Q: A phenylalanine on one of the target's strands lies against the helix of a 65-residue minibinder. The target is a TIGR02452 family protein from Eubacteriales.

Target: MGRDTNVEIFRDTVDLVKTNPALRAEVAASTKKQEIILETDKVEVPSLSKYTENVRVIVSKKRSFEAAGAYRGKKVAVLNFASATNPGGGVTRGASAQEECLCRCSGLYSSLNVPETWDLFYTPHRKSKNPIHNDDIIYTPSVTVFKTDTVNPALMQEKDWYKVDIITCAAPNLREKPGSLQNV

Starting binder: MDDEREIDFSSFGDFNFRASGRKYTLIIVDDDDDDDEEVLRKIDLALRYFVSFEPEDDELVLVAG

How do they meet?

A: Two binder strands pair with the target's, while the helix covers Phe81 and nearby hydrophobic residues. All structures and binding effects here are computed predictions, not measurements. Each mutant is compared with the template, the best design so far. Swaps are in the binder, and the residues they touch are the target's.

Q: Aspartate 3 to glutamine comes with valine 29 to leucine. Asp3 grazes Val59 through Lys61; Val29 rests on Arg63. Which way is binding predicted to move?

A: Sharply downward. Gln3 gains a backbone hydrogen bond with Lys61, Leu29 moves onto Ser64, and the binder shifts. The longer leucine may fit poorly.

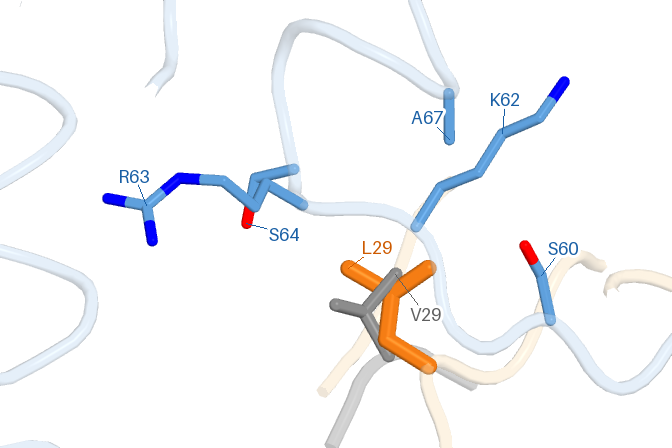
Valine 29 to leucine near Arg63 and Ser64, with the old side chain gray, the new orange and target residues blue. The close-ups each come from a single predicted structure, whose polar contacts are dashed; the discussion ignores those that don't recur across predictions.

Q: Take glutamate 4 to leucine, lysine 42 to glutamate and valine 61 to leucine. Glu4 pairs with Lys62, Lys42 with Asp135 while touching Phe81, and Val61 meets Tyr71 and Val76. Is predicted binding worse?

A: Yes, far worse, with no reliable placement of the binder. Removing those salt bridges and putting an acid near Asp135 are plausible causes.

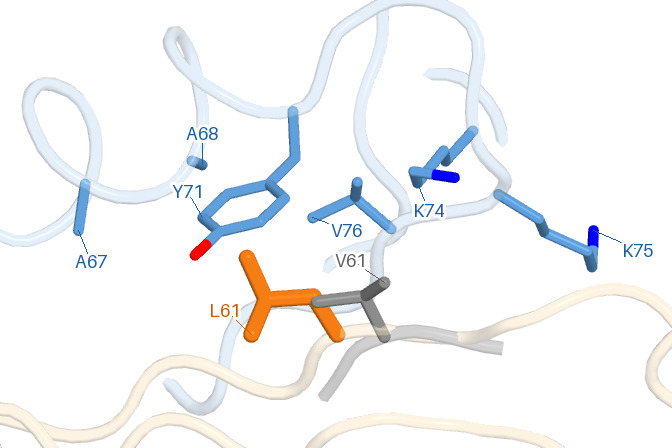
Valine 61 to leucine near Tyr71, Lys74 and Val76.

Q: Is valine 29 to leucine, at Arg63, with valine 61 to tyrosine, at Tyr71, likely to gain or lose affinity?

A: Likely to lose. Tyr61 keeps valine's partners, but Leu29 again moves to Ser64 and the binder shifts. Either larger side chain could be responsible.

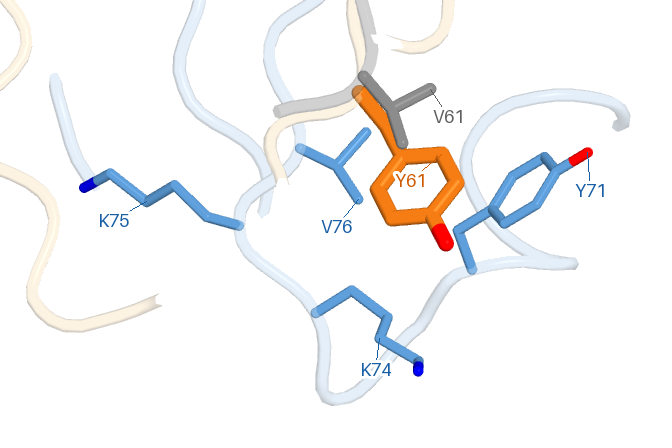
Valine 61 to tyrosine near Tyr71, Lys74 and Val76.

Q: Consider alanine 19 to glutamate, tyrosine 24 to histidine and leucine 26 to phenylalanine. Ala19 has no steady partner, Tyr24 touches Val55, and Leu26 touches Val57. Where does predicted binding go?

A: Down. Glu19 stays unengaged, His24 turns to Asn54, and Phe26 spans both valines. The binder shifts, perhaps to accommodate that ring.

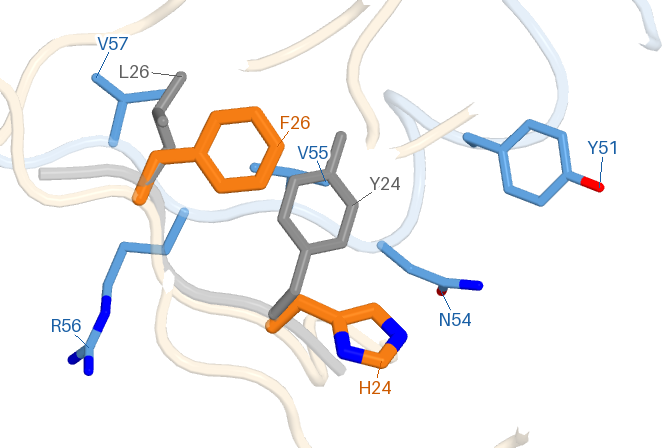
Leucine 26 to phenylalanine and tyrosine 24 to histidine near Asn54, Val55 and Val57.

Q: Glu4 pairs with Lys62; Glu54 pairs with Lys75 but sits near Asp165. Do glutamate 4 to aspartate and glutamate 54 to arginine worsen predicted binding?

A: No, they improve it, making this the template. Asp4 keeps its salt bridge and adds a hydrogen bond to Ser60. Arg54 pairs with Asp165, though it now neighbors Lys75's like charge. Either could help.

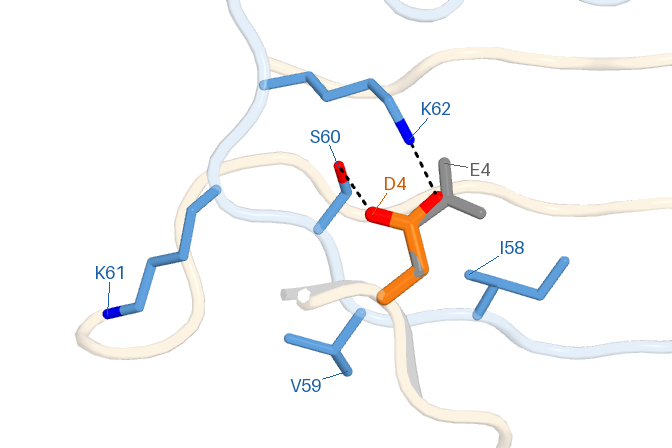
Glutamate 4 to aspartate near Ser60 and Lys62.

Q: Glu6 pairs with Arg56, and Phe50 lies across Lys75, Val76 and Ala77. Would glutamate 6 to alanine with phenylalanine 50 to methionine gain or lose affinity?

A: A large loss is expected. The salt bridge disappears and Met50 retains only Ala77, so both charge pairing and packing probably suffer.

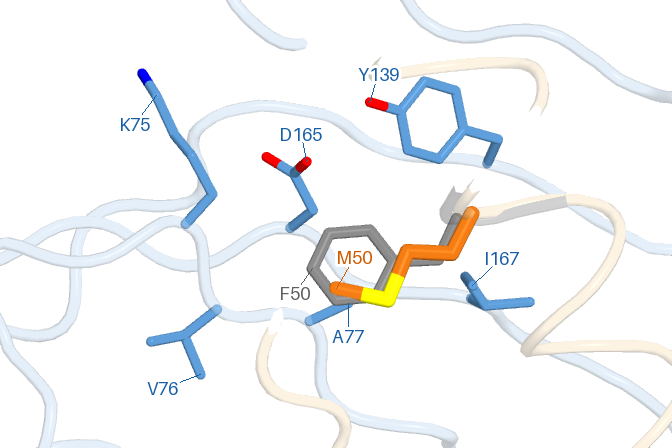
Phenylalanine 50 to methionine near Lys75, Val76 and Ala77.

Q: How do aspartate 30 to glycine and phenylalanine 50 to alanine push predicted binding? Asp30 brushes Ser60, and Phe50 covers that same patch.

A: Steeply downward. Gly30 makes a backbone bond with Ser60, but Ala50 holds no steady contact and the binder shifts. Losing the ring likely leaves a hollow.

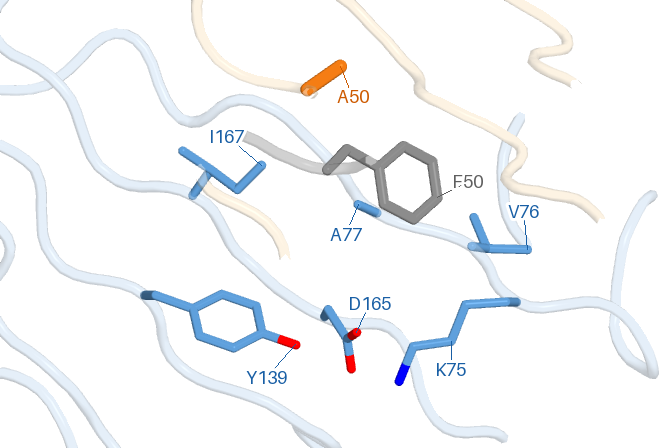
Phenylalanine 50 to alanine near Lys75, Val76 and Ala77.

Q: Try arginine 5 to methionine, phenylalanine 17 to arginine and aspartate 34 to histidine. Arg5 lies on Val59, Phe17 on Leu48 and Val55, and Asp34 grazes Val59. Is modeled binding worse?

A: No, it is about equal, and the template stays. Met5 keeps the backbone bond to Val59, Arg17 merely brushes Ser49, and His34 settles on Val59, possibly offsetting lost packing.

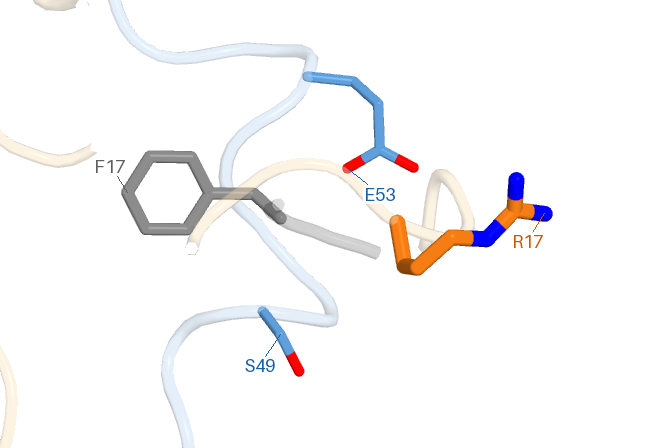
Phenylalanine 17 to arginine near Ser49 and Glu53, with the old binder overlaid on the new pose.

Q: Ile7 touches Val57 and Val59; Phe50 covers Lys75 through Ala77. Should isoleucine 7 to threonine with phenylalanine 50 to tryptophan gain or lose affinity?

A: Lose, by prediction. Trp50 adds Tyr139, Ile167 and a hydrogen bond to Asp165, while Thr7 loses Val59. The polar threonine may outweigh those gains, or tryptophan may be too bulky.

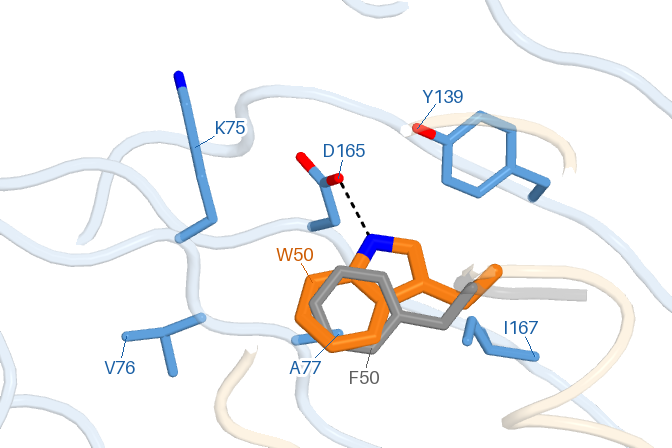
Phenylalanine 50 to tryptophan near Tyr139, Asp165 and Ile167.

Q: Take alanine 46 to glutamate, arginine 48 to histidine and serine 52 to alanine. Ala46 faces Leu79 and Ile167, Arg48 touches Val45 and Leu48, and Ser52 grazes Glu44. Which way does modeled binding move?

A: Downward. Glu46 reaches Cys169, His48 loses Leu48, and Ala52 remains peripheral. Burying an acid among hydrophobic residues is probably costly.

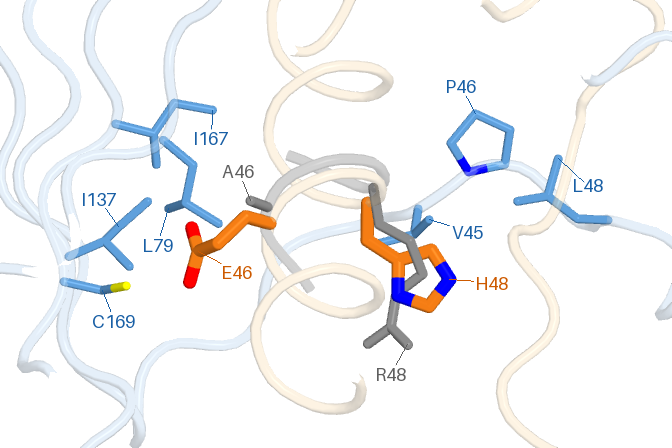
Alanine 46 to glutamate and arginine 48 to histidine near Val45, Leu79 and Ile167.

Q: Phe12 touches Val57, Ile28 bonds through its backbone to Ile58 and Ser60, and Arg54 pairs with Asp165. Is predicted binding worse with phenylalanine 12 to leucine, isoleucine 28 to valine and arginine 54 to glutamate?

A: Yes. Leu12 and Val28 keep those contacts, while Glu54 trades Asp165 for Lys75 as its partner. This again suggests arginine suits the spot, though neither change at 54 comes alone.

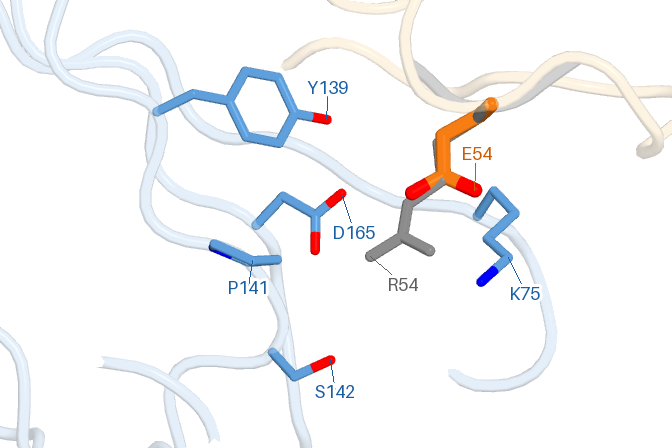
Arginine 54 to glutamate near Lys75 and Asp165.

Q: Asp31 touches Val59 and pairs with Lys61; Val51 has no steady partner. Would aspartate 31 to histidine with valine 51 to leucine gain or lose affinity?

A: Likely neither, so the template stays. Both new residues lack lasting contacts, suggesting that this salt bridge is dispensable.

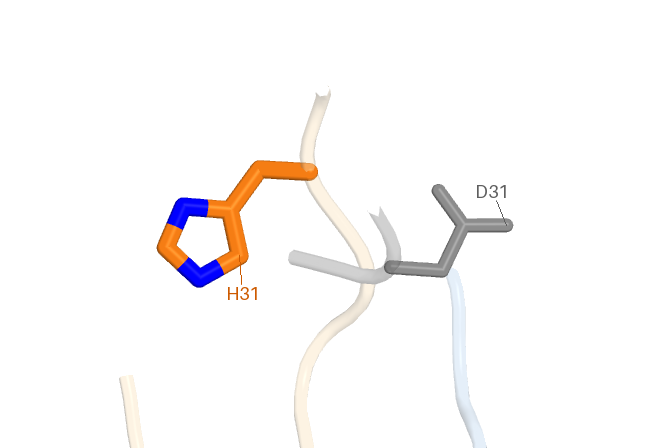
Aspartate 31 to histidine, with the old binder overlaid on the new pose and no target residue near enough to draw.

Q: Consider arginine 5 to methionine, phenylalanine 15 to leucine and leucine 45 to alanine. Arg5 touches Val59, Phe15 has no steady partner, and Leu45 meets Asp135. Where does predicted binding go?

A: Far down. Met5 keeps its backbone bond, Leu15 stays unengaged, and Ala45 touches Phe81, while the binder's Val39 loses Phe81 and Pro172. Met5 appears earlier without overall harm, so altered helix packing seems likelier.

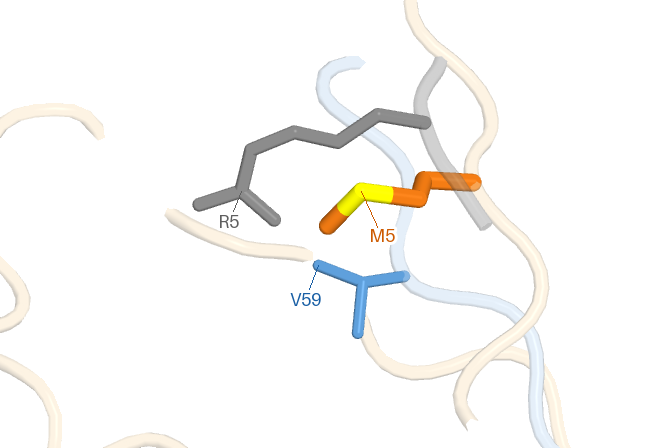
Arginine 5 to methionine beside Val59.

Q: Phe9 touches Val55 and Val57, Asn16 grazes Ser49 and Lys50, and Tyr24 rests on Val55. Do phenylalanine 9 to proline, asparagine 16 to arginine and tyrosine 24 to valine worsen predicted binding?

A: No, it improves, and this becomes the template. Pro9 only brushes Val55, Arg16 lies on Tyr51, and Val24 keeps tyrosine's contacts. Valine's preference for strands may help, but credit cannot be separated.

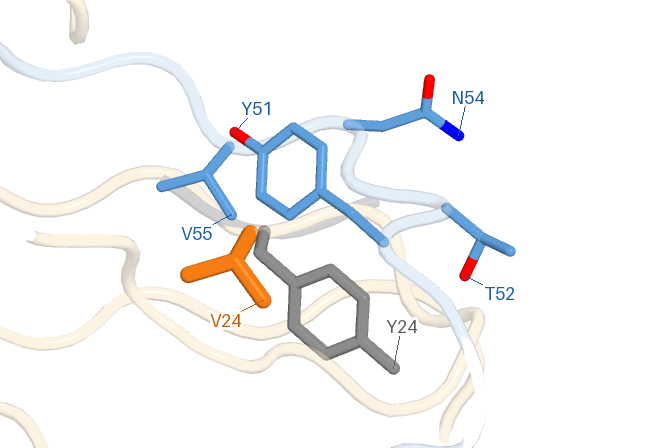
Tyrosine 24 to valine near Asn54 and Val55.

Q: Arg18 grazes Glu53, and Asp30 grazes Ser60. Would arginine 18 to aspartate with aspartate 30 to alanine gain or lose affinity?

A: A heavy loss is predicted. Asp18 touches Leu48, Ala30 makes a backbone bond with Ser60, and the binder shifts. These contacts don't explain the drop, though both mutants lacking Asp30 fare badly.

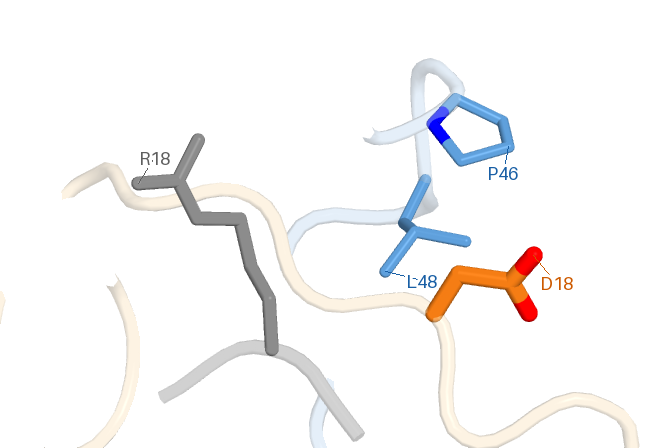
Arginine 18 to aspartate near Pro46 and Leu48, with the old binder overlaid on the new pose.

Q: Val39 touches Phe81 and Pro172; Tyr49 touches Ile37 and Ile137. How do valine 39 to threonine and tyrosine 49 to isoleucine push predicted binding?

A: Upward, giving a new template. Thr39 keeps only Phe81, while Ile49 adds Val43 and Tyr139, perhaps fitting this hydrophobic pocket better. Binder residues 20 to 22 also gain hydrogen bonds to a target loop.

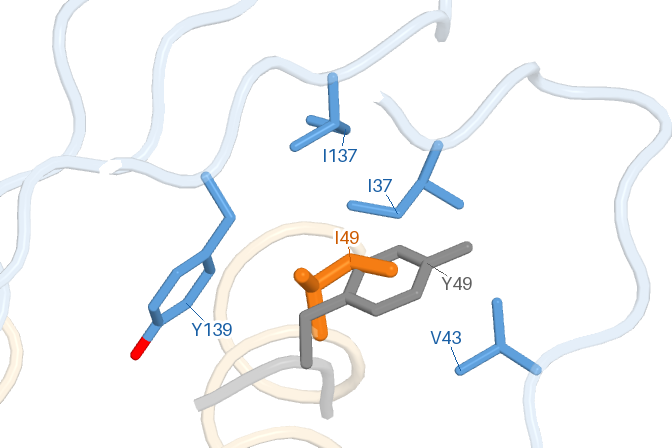
Tyrosine 49 to isoleucine among Ile37, Val43, Ile137 and Tyr139.

Q: Arg5 bonds to Val59's backbone, and Glu59 pairs with Lys74. Is modeled binding worse with arginine 5 to leucine and glutamate 59 to leucine?

A: Yes. Leu5 keeps the bond, but Leu59 merely skims Lys75. The lost salt bridge is the likelier cause.

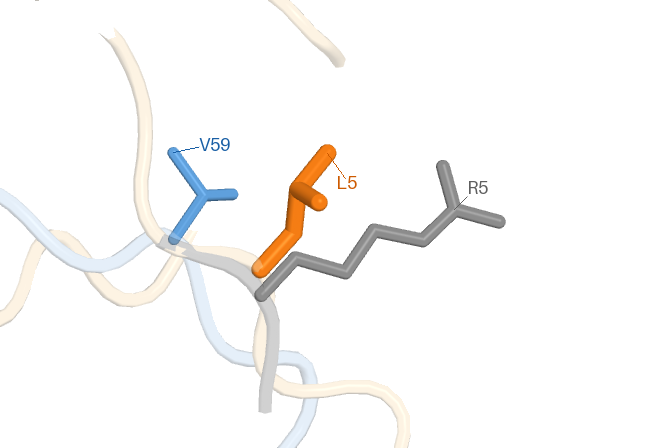
Arginine 5 to leucine beside Val59.

Q: Arg41 pairs with Asp135, and Asp57 touches Lys75. Would arginine 41 to methionine with aspartate 57 to isoleucine gain or lose affinity?

A: Likely lose a great deal. Ile57 still touches Lys75, but Met41 moves to Leu174 and Leu181 as the binder shifts. The charge pair may help anchor the helix.

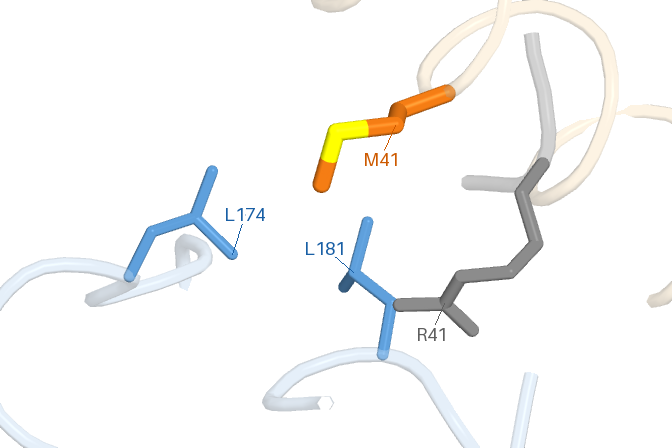
Arginine 41 to methionine near Leu174 and Leu181, with the old binder overlaid on the new pose.

Q: Which design is best overall?

A: The template carrying Asp4, Pro9, Arg16, Val24, Thr39, Ile49 and Arg54. It is predicted to bind far better than the start, with a confidently modeled interface.

Final binder: MDDDREIDPSSFGDFRFRASGRKVTLIIVDDDDDDDEETLRKIDLALRIFVSFRPEDDELVLVAG

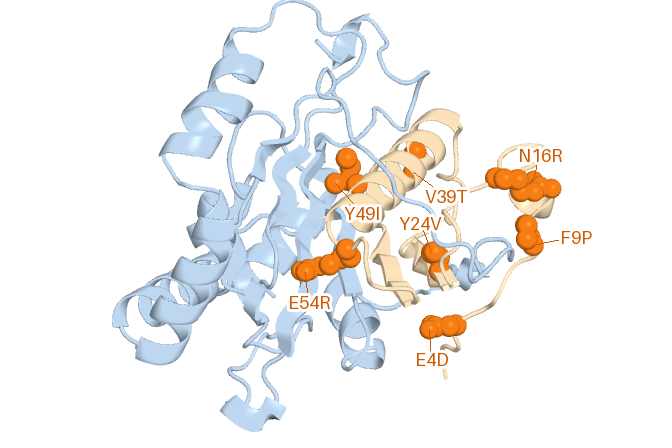
The final complex, target pale blue and binder pale orange, with side chains that differ from the start as orange spheres.

Q: What does this target want from a binder?

A: The predictions favor backbone pairing along the target's Arg56 to Ser60 and Lys75 to Leu79, with compact hydrophobic binder residues such as Val24, Leu26, Val29 and Val61. On the binder's helix, they favor small Ala46, aliphatic Leu45 and Ile49, and aromatic Phe50.

They also favor matched charges: binder Arg41 and Lys42 at the target's Asp135, Arg54 at Asp165, and acids at 4, 6 and 59 facing Lys62, Arg56 and Lys74. Since the swaps come in groups, each preference is an inference, but the predictions argue against burying an acid at 46, shrinking Phe50, enlarging 29 or 61, replacing Asp30, or stripping those charge pairs.